The starting design is a helical minibinder of 94 residues that rests its first and fourth helices against the ribosomal silencing factor RsfS from Alphaproteobacteria. All structures here are models, and every judgement about binding comes from calculation rather than measurement.

Target: MNKDYSIKLKDEILSLLDNEKAEDIACIDLAGKTEIADFMIVASGLNKRHVATLGDKVGIHFKDNYEKLPTIEGLASSEWVLVDLFDVIVHIFQPHVREYYKLEQLWNIPLVREEQ

Starting design: QREERLEELVDAVLNIFGEFRRKLRETEEGWTEDEVREMRSRLQEVFEALAPDLSEETREEIVQQLVEAMTGRPGGFKGLIALLIDIMKLLARQ

In silico complex, binder last:
Amino acid sequence: MNKDYSIKLKDEILSLLDNEKAEDIACIDLAGKTEIADFMIVASGLNKRHVATLGDKVGIHFKDNYEKLPTIEGLASSEWVLVDLFDVIVHIFQPHVREYYKLEQLWNIPLVREEQ
Amino acid sequence: QREERLEELVDAVLNIFGEFRRKLRETEEGWTEDEVREMRSRLQEVFEALAPDLSEETREEIVQQLVEAMTGRPGGFKGLIALLIDIMKLLARQ
């Protein structure tokens, strides 16, 4: 049930970002890697204005459909906007900032042992 | 081996943050002094174990910055991630 909630939310955000033409959308399943959230989503916007719009729309979607206020960080500069949806964390970057931080590499590197 | 320690360090710091962030969501109030003290102590232990080449002074500075980022309201999460990445880059050059 809790897992189904996070999957539904993650899929809604991925669809929203795609519909709003975010680029290079990546989703990282954090199960077994960290306790901060269930999913992390990373995407690029074309410019500062697009990054801000993406962040705002993600936040509005969550507020309207889940009746909770998200925390949104970084809107003023809009080089890197973080939208904290509790179980899903969304990062929206300008591409050069994304290349500097390389956030998806933090959790795509095998940090824990897993058998397949 | 050094790369494995850096990965363990990142994982440990983020798990500490995740644990405290879950508690904060449940309590509605800010951080207690005991919670901040516990957070600092656990971070000190992590860096002593996984980044032993740091001087005590540098470790204390890094831990204090992490505590400040973790306890910031609102907007501490982005700062924490940025700081952690900068720490990783620093330690990888060692």

From helix 1, Leu14 lies against the target's Trp107, while Arg21 forms a salt bridge with the target's Asp84 and hydrogen bonds to its backbone at Ile36 and Phe86. From helix 4, Phe77 and Lys78 meet the target's strands, and Ile81, Ala82, Ile85 and Asp86 reach its helical stretch around Tyr100, Tyr101 and Leu103. Each variant is compared with its parent, the best design up to that point. Mutations always refer to the binder.

The first variant combines F77N and K78Y. Phe77 sits among the target's Ile36, Leu82 and Ile89, and Lys78 lies along its Glu73, Gly74, Trp80 and Leu82. Both residues hydrogen bond to Glu73 through their backbones. Predicted binding is far weaker, and the model cannot place the binder with confidence. A small polar amide is probably a poor substitute for a ring in such hydrophobic surroundings, although the tyrosine may share responsibility.

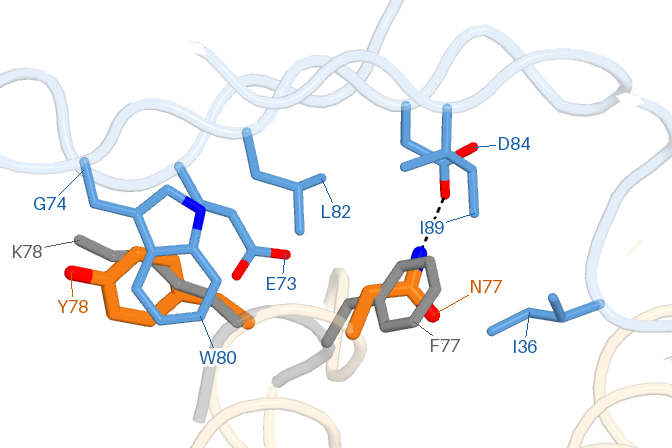
F77N and K78Y near the target's Ile36, Glu73, Trp80 and Leu82, with old side chains gray, new ones orange and target residues blue. Here and below, any dashes link polar atoms that lie close in one sampled model; only those that persist from model to model count as bonds in the text.

I81Y and D86N alter two other residues of helix 4. Ile81 contacts the target's Trp80 and Leu103, and Asp86 hydrogen bonds to its Tyr100. The predicted effect is negative, with no dependable binding geometry to inspect. Burying a tyrosine hydroxyl could be costly, as could removing the charge from a hydrogen bond acceptor.

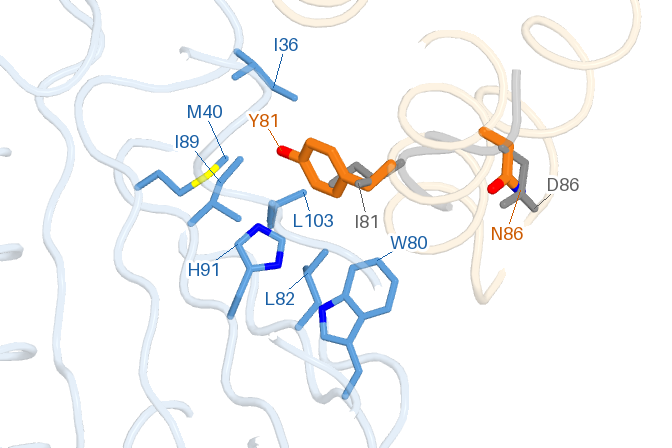
I81Y and D86N, with the target's Met40, Trp80, His91 and Leu103.

K78D reverses the charge beside the target's Glu73 and Trp80, and K89W replaces a lysine that only brushes its Tyr100. This variant has much weaker predicted binding and an uncertain placement. A short carboxylate near Glu73 would plausibly be repelled, but the bulky tryptophan cannot be ruled out as a cause.

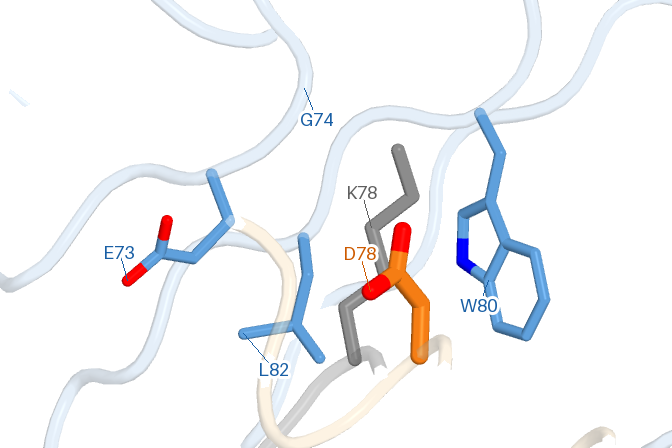
K78D beside the target's Glu73, Gly74, Trp80 and Leu82.

G18A adds a methyl group to helix 1 where glycine scarcely reaches the target's Glu35 and Ile36, while D86E lengthens the acid bonded to its Tyr100. Predicted binding is stronger, and this variant becomes the parent. Ala18 now nestles against both loop residues and Glu86 keeps the hydrogen bond, though the binder's Glu7 loses contact with the target's Ile109. Alanine probably fills a small gap and steadies the helix, but either mutation could contribute.

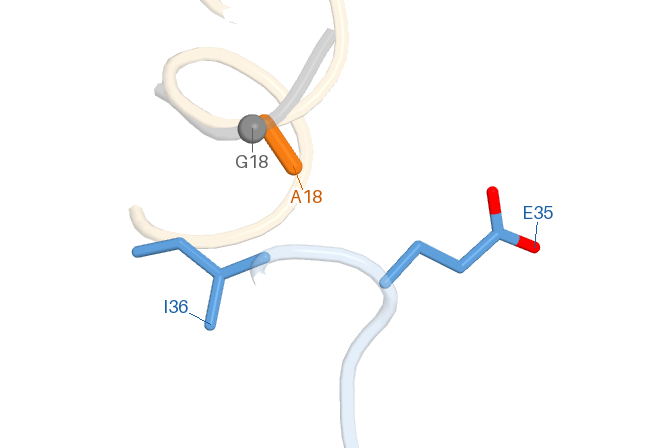
G18A beside the target's Glu35 and Ile36.

K78Q, made alone, replaces the lysine that runs past the target's Glu73, Gly74, Trp80 and Leu82. Its predicted effect is positive, so it is carried forward. Gln78 retains the hydrogen bonds to Glu73 and the Trp80 backbone, giving up only the Gly74 contact. With no new interaction in view, the contacts do not explain the gain.

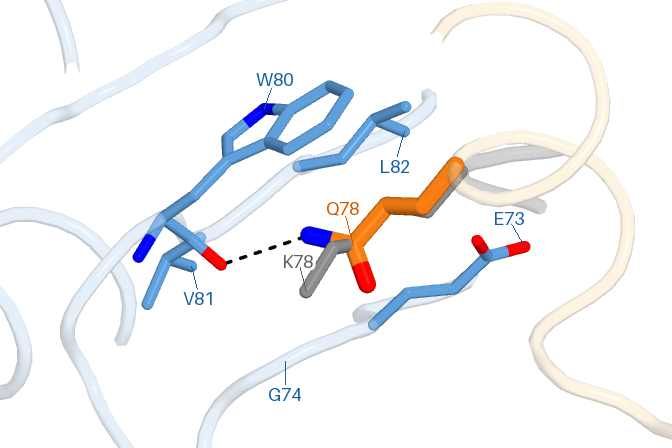
K78Q among the target's Glu73, Gly74, Trp80 and Leu82.

The next pair is N15D and G79K. Asn15 hydrogen bonds to the target's Thr34 and the backbone of Glu35, whereas Gly79 has no lasting contact with the target. Together they make predicted binding stronger, and both enter the parent. Asp15 preserves the bonds and shifts its packing from Glu35 to Thr34, while Lys79 remains out of contact. A carboxylate may accept those bonds more strongly, or replacing glycine may stabilize helix 4.

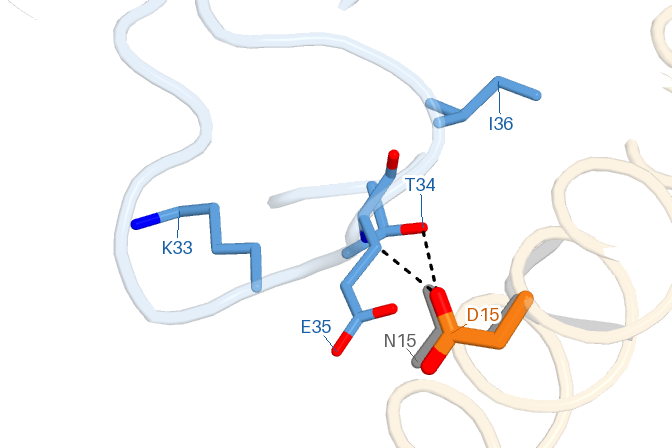
N15D at the target loop from Lys33 to Ile36.

L14M and F17M put methionines into helix 1, where Leu14 touches the target's Thr34, Ile36 and Trp107, and Phe17 touches its Ile36. The pair gives weaker predicted binding. Both methionines still reach Ile36 and Met14 keeps Trp107, but its Thr34 contact disappears. So do the hydrogen bonds from the binder's Asp11 to Trp107 and Asp15 to Thr34. Flexible chains may support this polar network less well, a loss that new helix 4 contacts apparently do not offset.

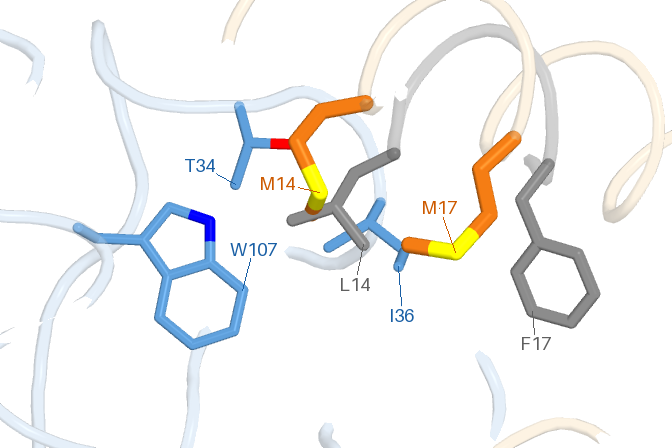
L14M and F17M, with the target's Thr34, Ile36 and Trp107.

R25K changes an arginine resting on the target's Phe86, and G76L enlarges a glycine that grazes its Glu73. The predicted effect is strongly negative. Lys25 hardly reaches Phe86, Leu76 gains nothing, and the binder's Asp11 loses its hold on the target's Lys33 and Trp107. These changes explain little of so large a drop. One possibility is that leucine disturbs the backbone at the start of helix 4.

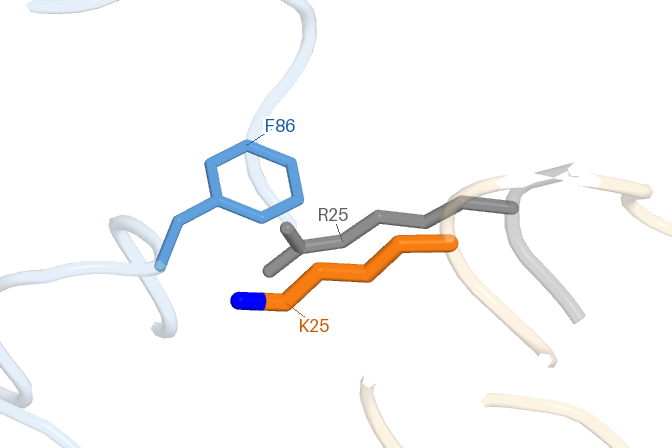
R25K next to the target's Phe86.

F77M and Q78P return to the strand surface, where Phe77 contacts the target's Ile36, Leu82, Asp84 and Ile89, and Gln78 bonds to its Glu73 and Trp80. Predicted binding becomes far weaker, leaving the binder's position unresolved. Proline has no backbone NH to donate, which probably breaks the link to Glu73, and methionine may fill the ring's space poorly.

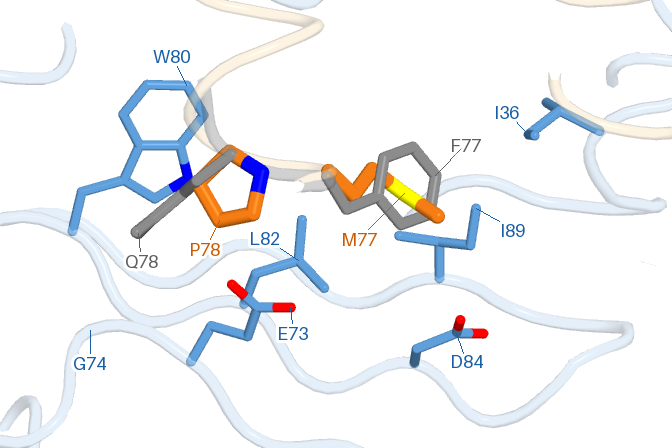
F77M and Q78P, with the target's Ile36, Glu73, Trp80, Leu82 and Ile89.

E7M and R25E lie at opposite ends of helix 1, with Glu7 skimming the target's Leu106 and Arg25 leaning on its Phe86. Predicted binding is essentially unchanged, and the parent stays. Met7 makes only glancing contact with the target's Leu106 and Trp107, and Glu25 still lies against Phe86. Position 25 thus seems not to need a positive charge, which adds suspicion to G76L in the earlier pair.

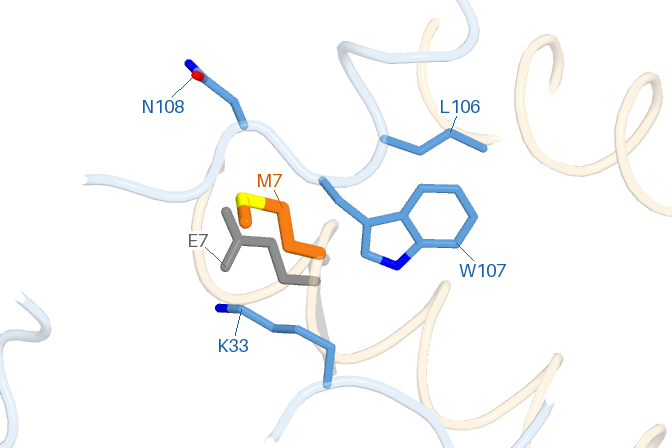
E7M near the target's Leu106 and Trp107.

V10W and A82M enlarge two side chains. Val10 contacts the target's Leu106, while Ala82 lightly touches its Trp80 and Tyr101. Here the predicted effect is negative. Trp10 keeps Leu106, Met82 meets both rings, and the binder's Arg25 gains a salt bridge to the target's Asp87. However, the binder's Asp11 parts from the target's Lys33 and Trp107, and Leu14 from its Thr34, suggesting that the added bulk nudges helix 1 away from the loop.

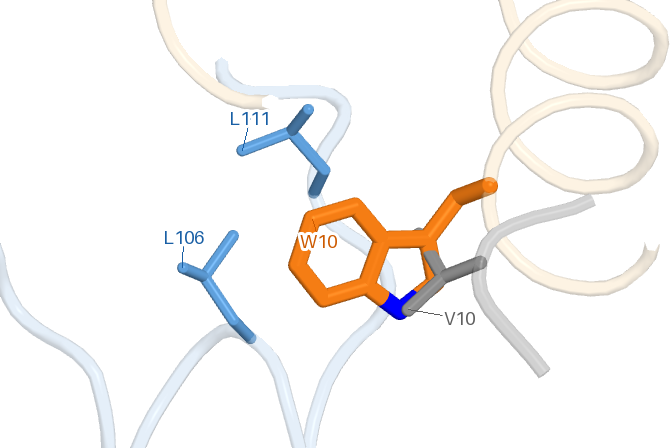
V10W, with the target's Leu106 and Leu111.

D11S shortens an aspartate that lies against the target's Lys33 and Thr34 and bonds to its Trp107. It comes with Q78R, at the glutamine beside the target's Glu73, Trp80 and Leu82. The predicted effect is neutral, and neither is kept. Ser11 bonds to Trp107 and the Lys33 backbone, and Arg78 adds a salt bridge to Glu73. An exposed ion pair may repay little more than the cost of displacing water.

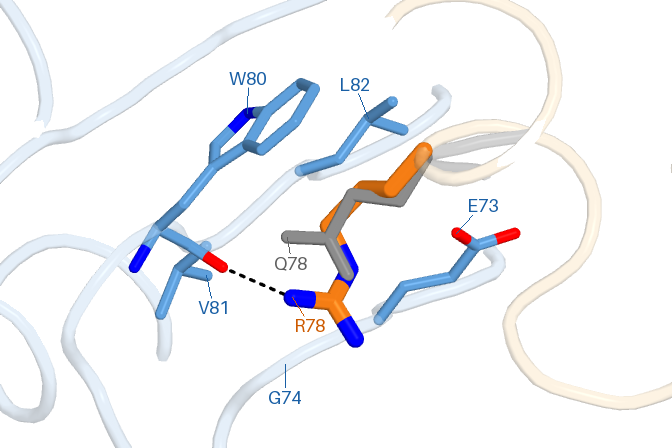
Q78R near the target's Glu73, Trp80 and Leu82.

I81F alone places a ring where isoleucine meets the target's Trp80 and Leu103. Predicted binding stays about the same, so the parent keeps isoleucine. Phe81 additionally reaches the target's Met40, Leu82, His91 and Leu106, but the binder's Arg21 stops packing against the target's Ile36, and Ile85 leaves its Tyr101. The gains and losses appear to cancel. Since a ring fits, size alone is unlikely to explain the earlier result with tyrosine.

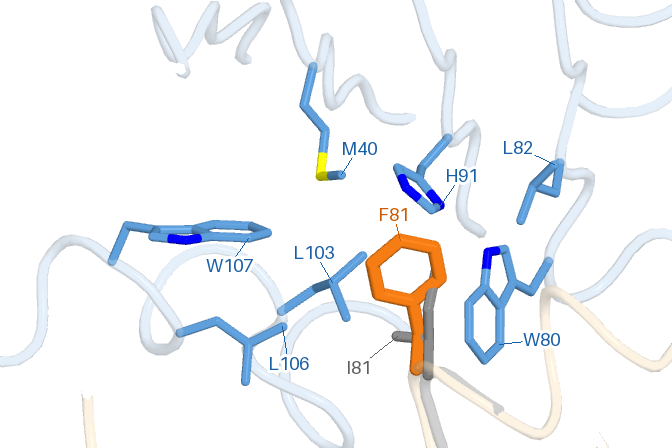
I81F among the target's Met40, Trp80, Leu82, His91, Leu103 and Leu106.

I85M and K89L lie further along helix 4, where Ile85 contacts the target's Tyr101 and Leu106, and Lys89 just reaches its Tyr100. The result is weaker predicted binding. Met85 keeps only Tyr101, and Leu89 makes no persistent contact. The site may prefer a compact branched residue at 85, or a long polar one at 89.

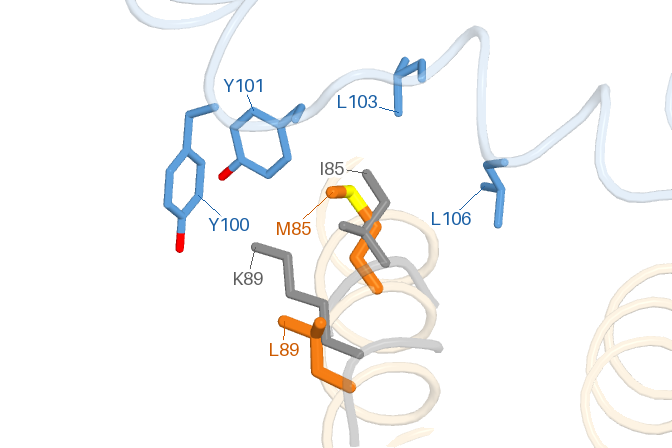
I85M and K89L, with the target's Tyr100, Tyr101 and Leu106.

R22N shortens an arginine now in slight contact with the target's Glu35, and Q78V replaces the glutamine bonded to its Glu73 and Trp80. Little changes in predicted binding, and the parent is retained. Asn22 is out of reach of the target. Val78 loses the bond to the Trp80 backbone but keeps its packing and its own backbone bond to Glu73, suggesting that these matter more than a polar tip.

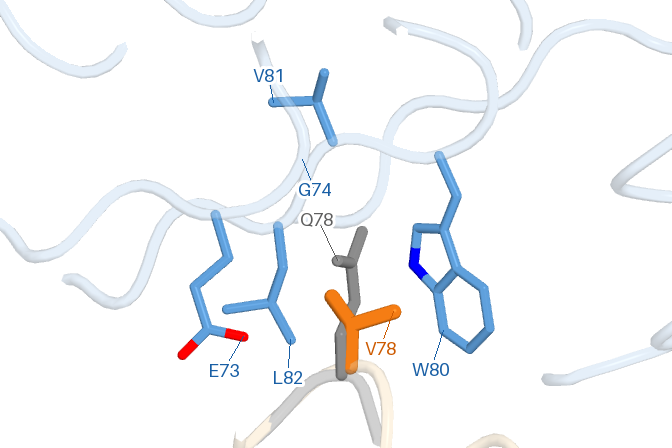
Q78V near the target's Glu73, Trp80 and Leu82.

D11S is tried again, now with I85V. Asp11 adjoins the target's Lys33, Thr34 and Trp107, and Ile85 spans its Tyr101 and Leu106. Predicted binding is stronger, and the variant becomes the parent. Ser11 bonds to the Lys33 backbone and Trp107, while Val85 keeps only Tyr101. Despite small packing losses elsewhere, the binder gains contacts from Gly75 to the target's Glu73, Ala82 to its Tyr101, and Glu86 to its Tyr100. Valine may let helix 4 settle closer, although neither mutation is tested alone.

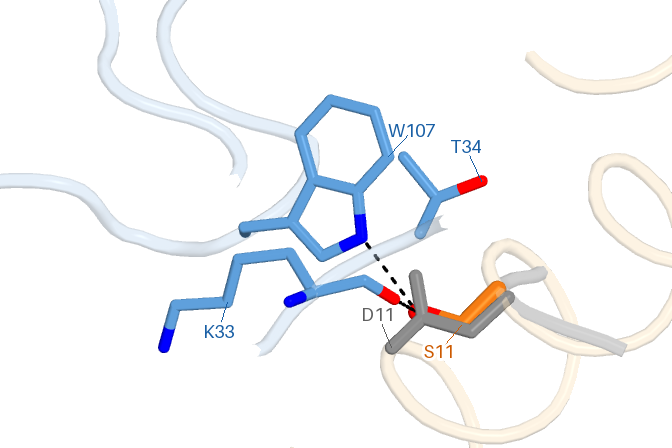
D11S beside the target's Lys33, Thr34 and Trp107.

G76E changes the glycine at the fringe of the target's Glu73, and I81F again replaces the isoleucine against its Trp80 and Leu103. This combination has a negative predicted effect. Phe81 makes the same broad contacts as before, Glu76 adds none, and the backbone bond from the binder's Gly75 to Glu73 is lost. Because I81F was neutral in the previous parent, G76E is the likelier cause, perhaps through backbone strain or charge repulsion.

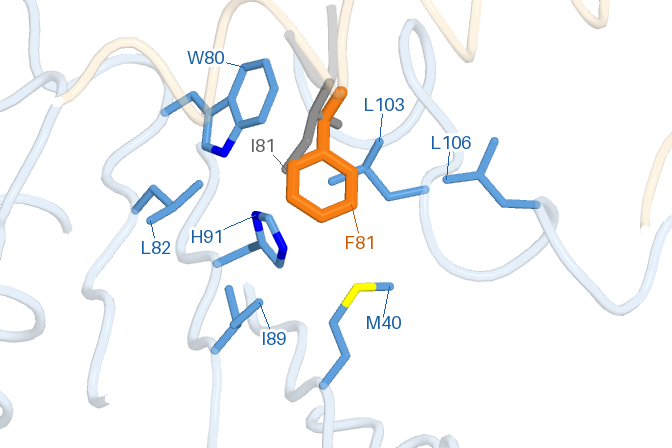
I81F, with the target's Met40, Trp80, His91 and Leu103.

S11A removes the hydroxyl bonded to the target's Lys33 and Trp107, while R21Y replaces the arginine that grips its Ile36 and Asp84. Predicted binding is much weaker. Ala11 loses contact, and Tyr21 offers Asp84 a neutral hydrogen bond in place of the salt bridge, with no bond to the Ile36 backbone. The binder shifts, and its Asp15 releases the target's Thr34. Weakening two polar anchors at once probably lets helix 1 slide.

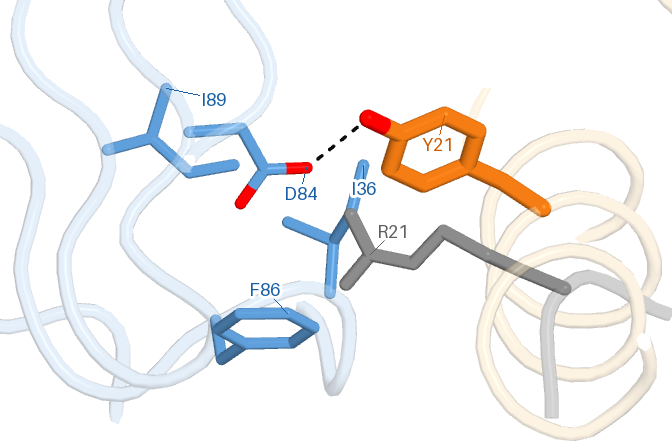
R21Y near the target's Ile36, Asp84 and Phe86.

The best design overall carries D11S, N15D, G18A, K78Q, G79K, I85V and D86E. Its interface is modelled with confidence, and its predicted binding is far stronger than that of the starting design.

Final design: QREERLEELVSAVLDIFAEFRRKLRETEEGWTEDEVREMRSRLQEVFEALAPDLSEETREEIVQQLVEAMTGRPGGFQKLIALLVEIMKLLARQ

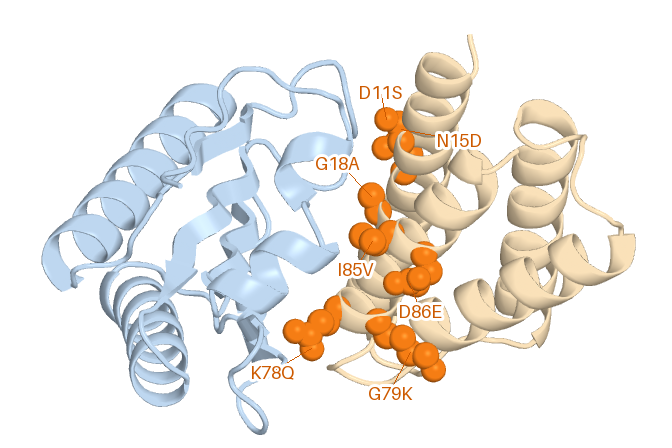
The final complex, with the target pale blue, the binder pale orange and side chains that differ from the start as orange spheres.

Along helix 1, the predictions favor a close fit to the target loop from Lys33 to Ile36. That means small hydrogen bonding residues at binder positions 11 and 15, leucine and phenylalanine at 14 and 17, alanine at 18, and arginine at 21 to pair with the target's Asp84. Positions 7, 22 and 25 appear more tolerant.

On helix 4, they favor phenylalanine at 77 against the target's Ile36, Leu82 and Ile89. Position 78 needs a backbone free to bond with the target's Glu73, and glutamine suits it, with arginine and valine apparently acceptable. Position 81 takes a nonpolar residue against the target's Trp80, compact side chains at 82 and 85 face its Tyr101, and an acid at 86 engages its Tyr100.

The predictions argue against proline or aspartate at 78, replacing Gly76, adding bulk at 10 and 82, and exchanging the core hydrophobic residues for methionine, though these warnings all rest on paired mutations. Modest changes that preserve the hydrogen bonds to the target's loop and strands are favored over larger side chains that merely touch more of it.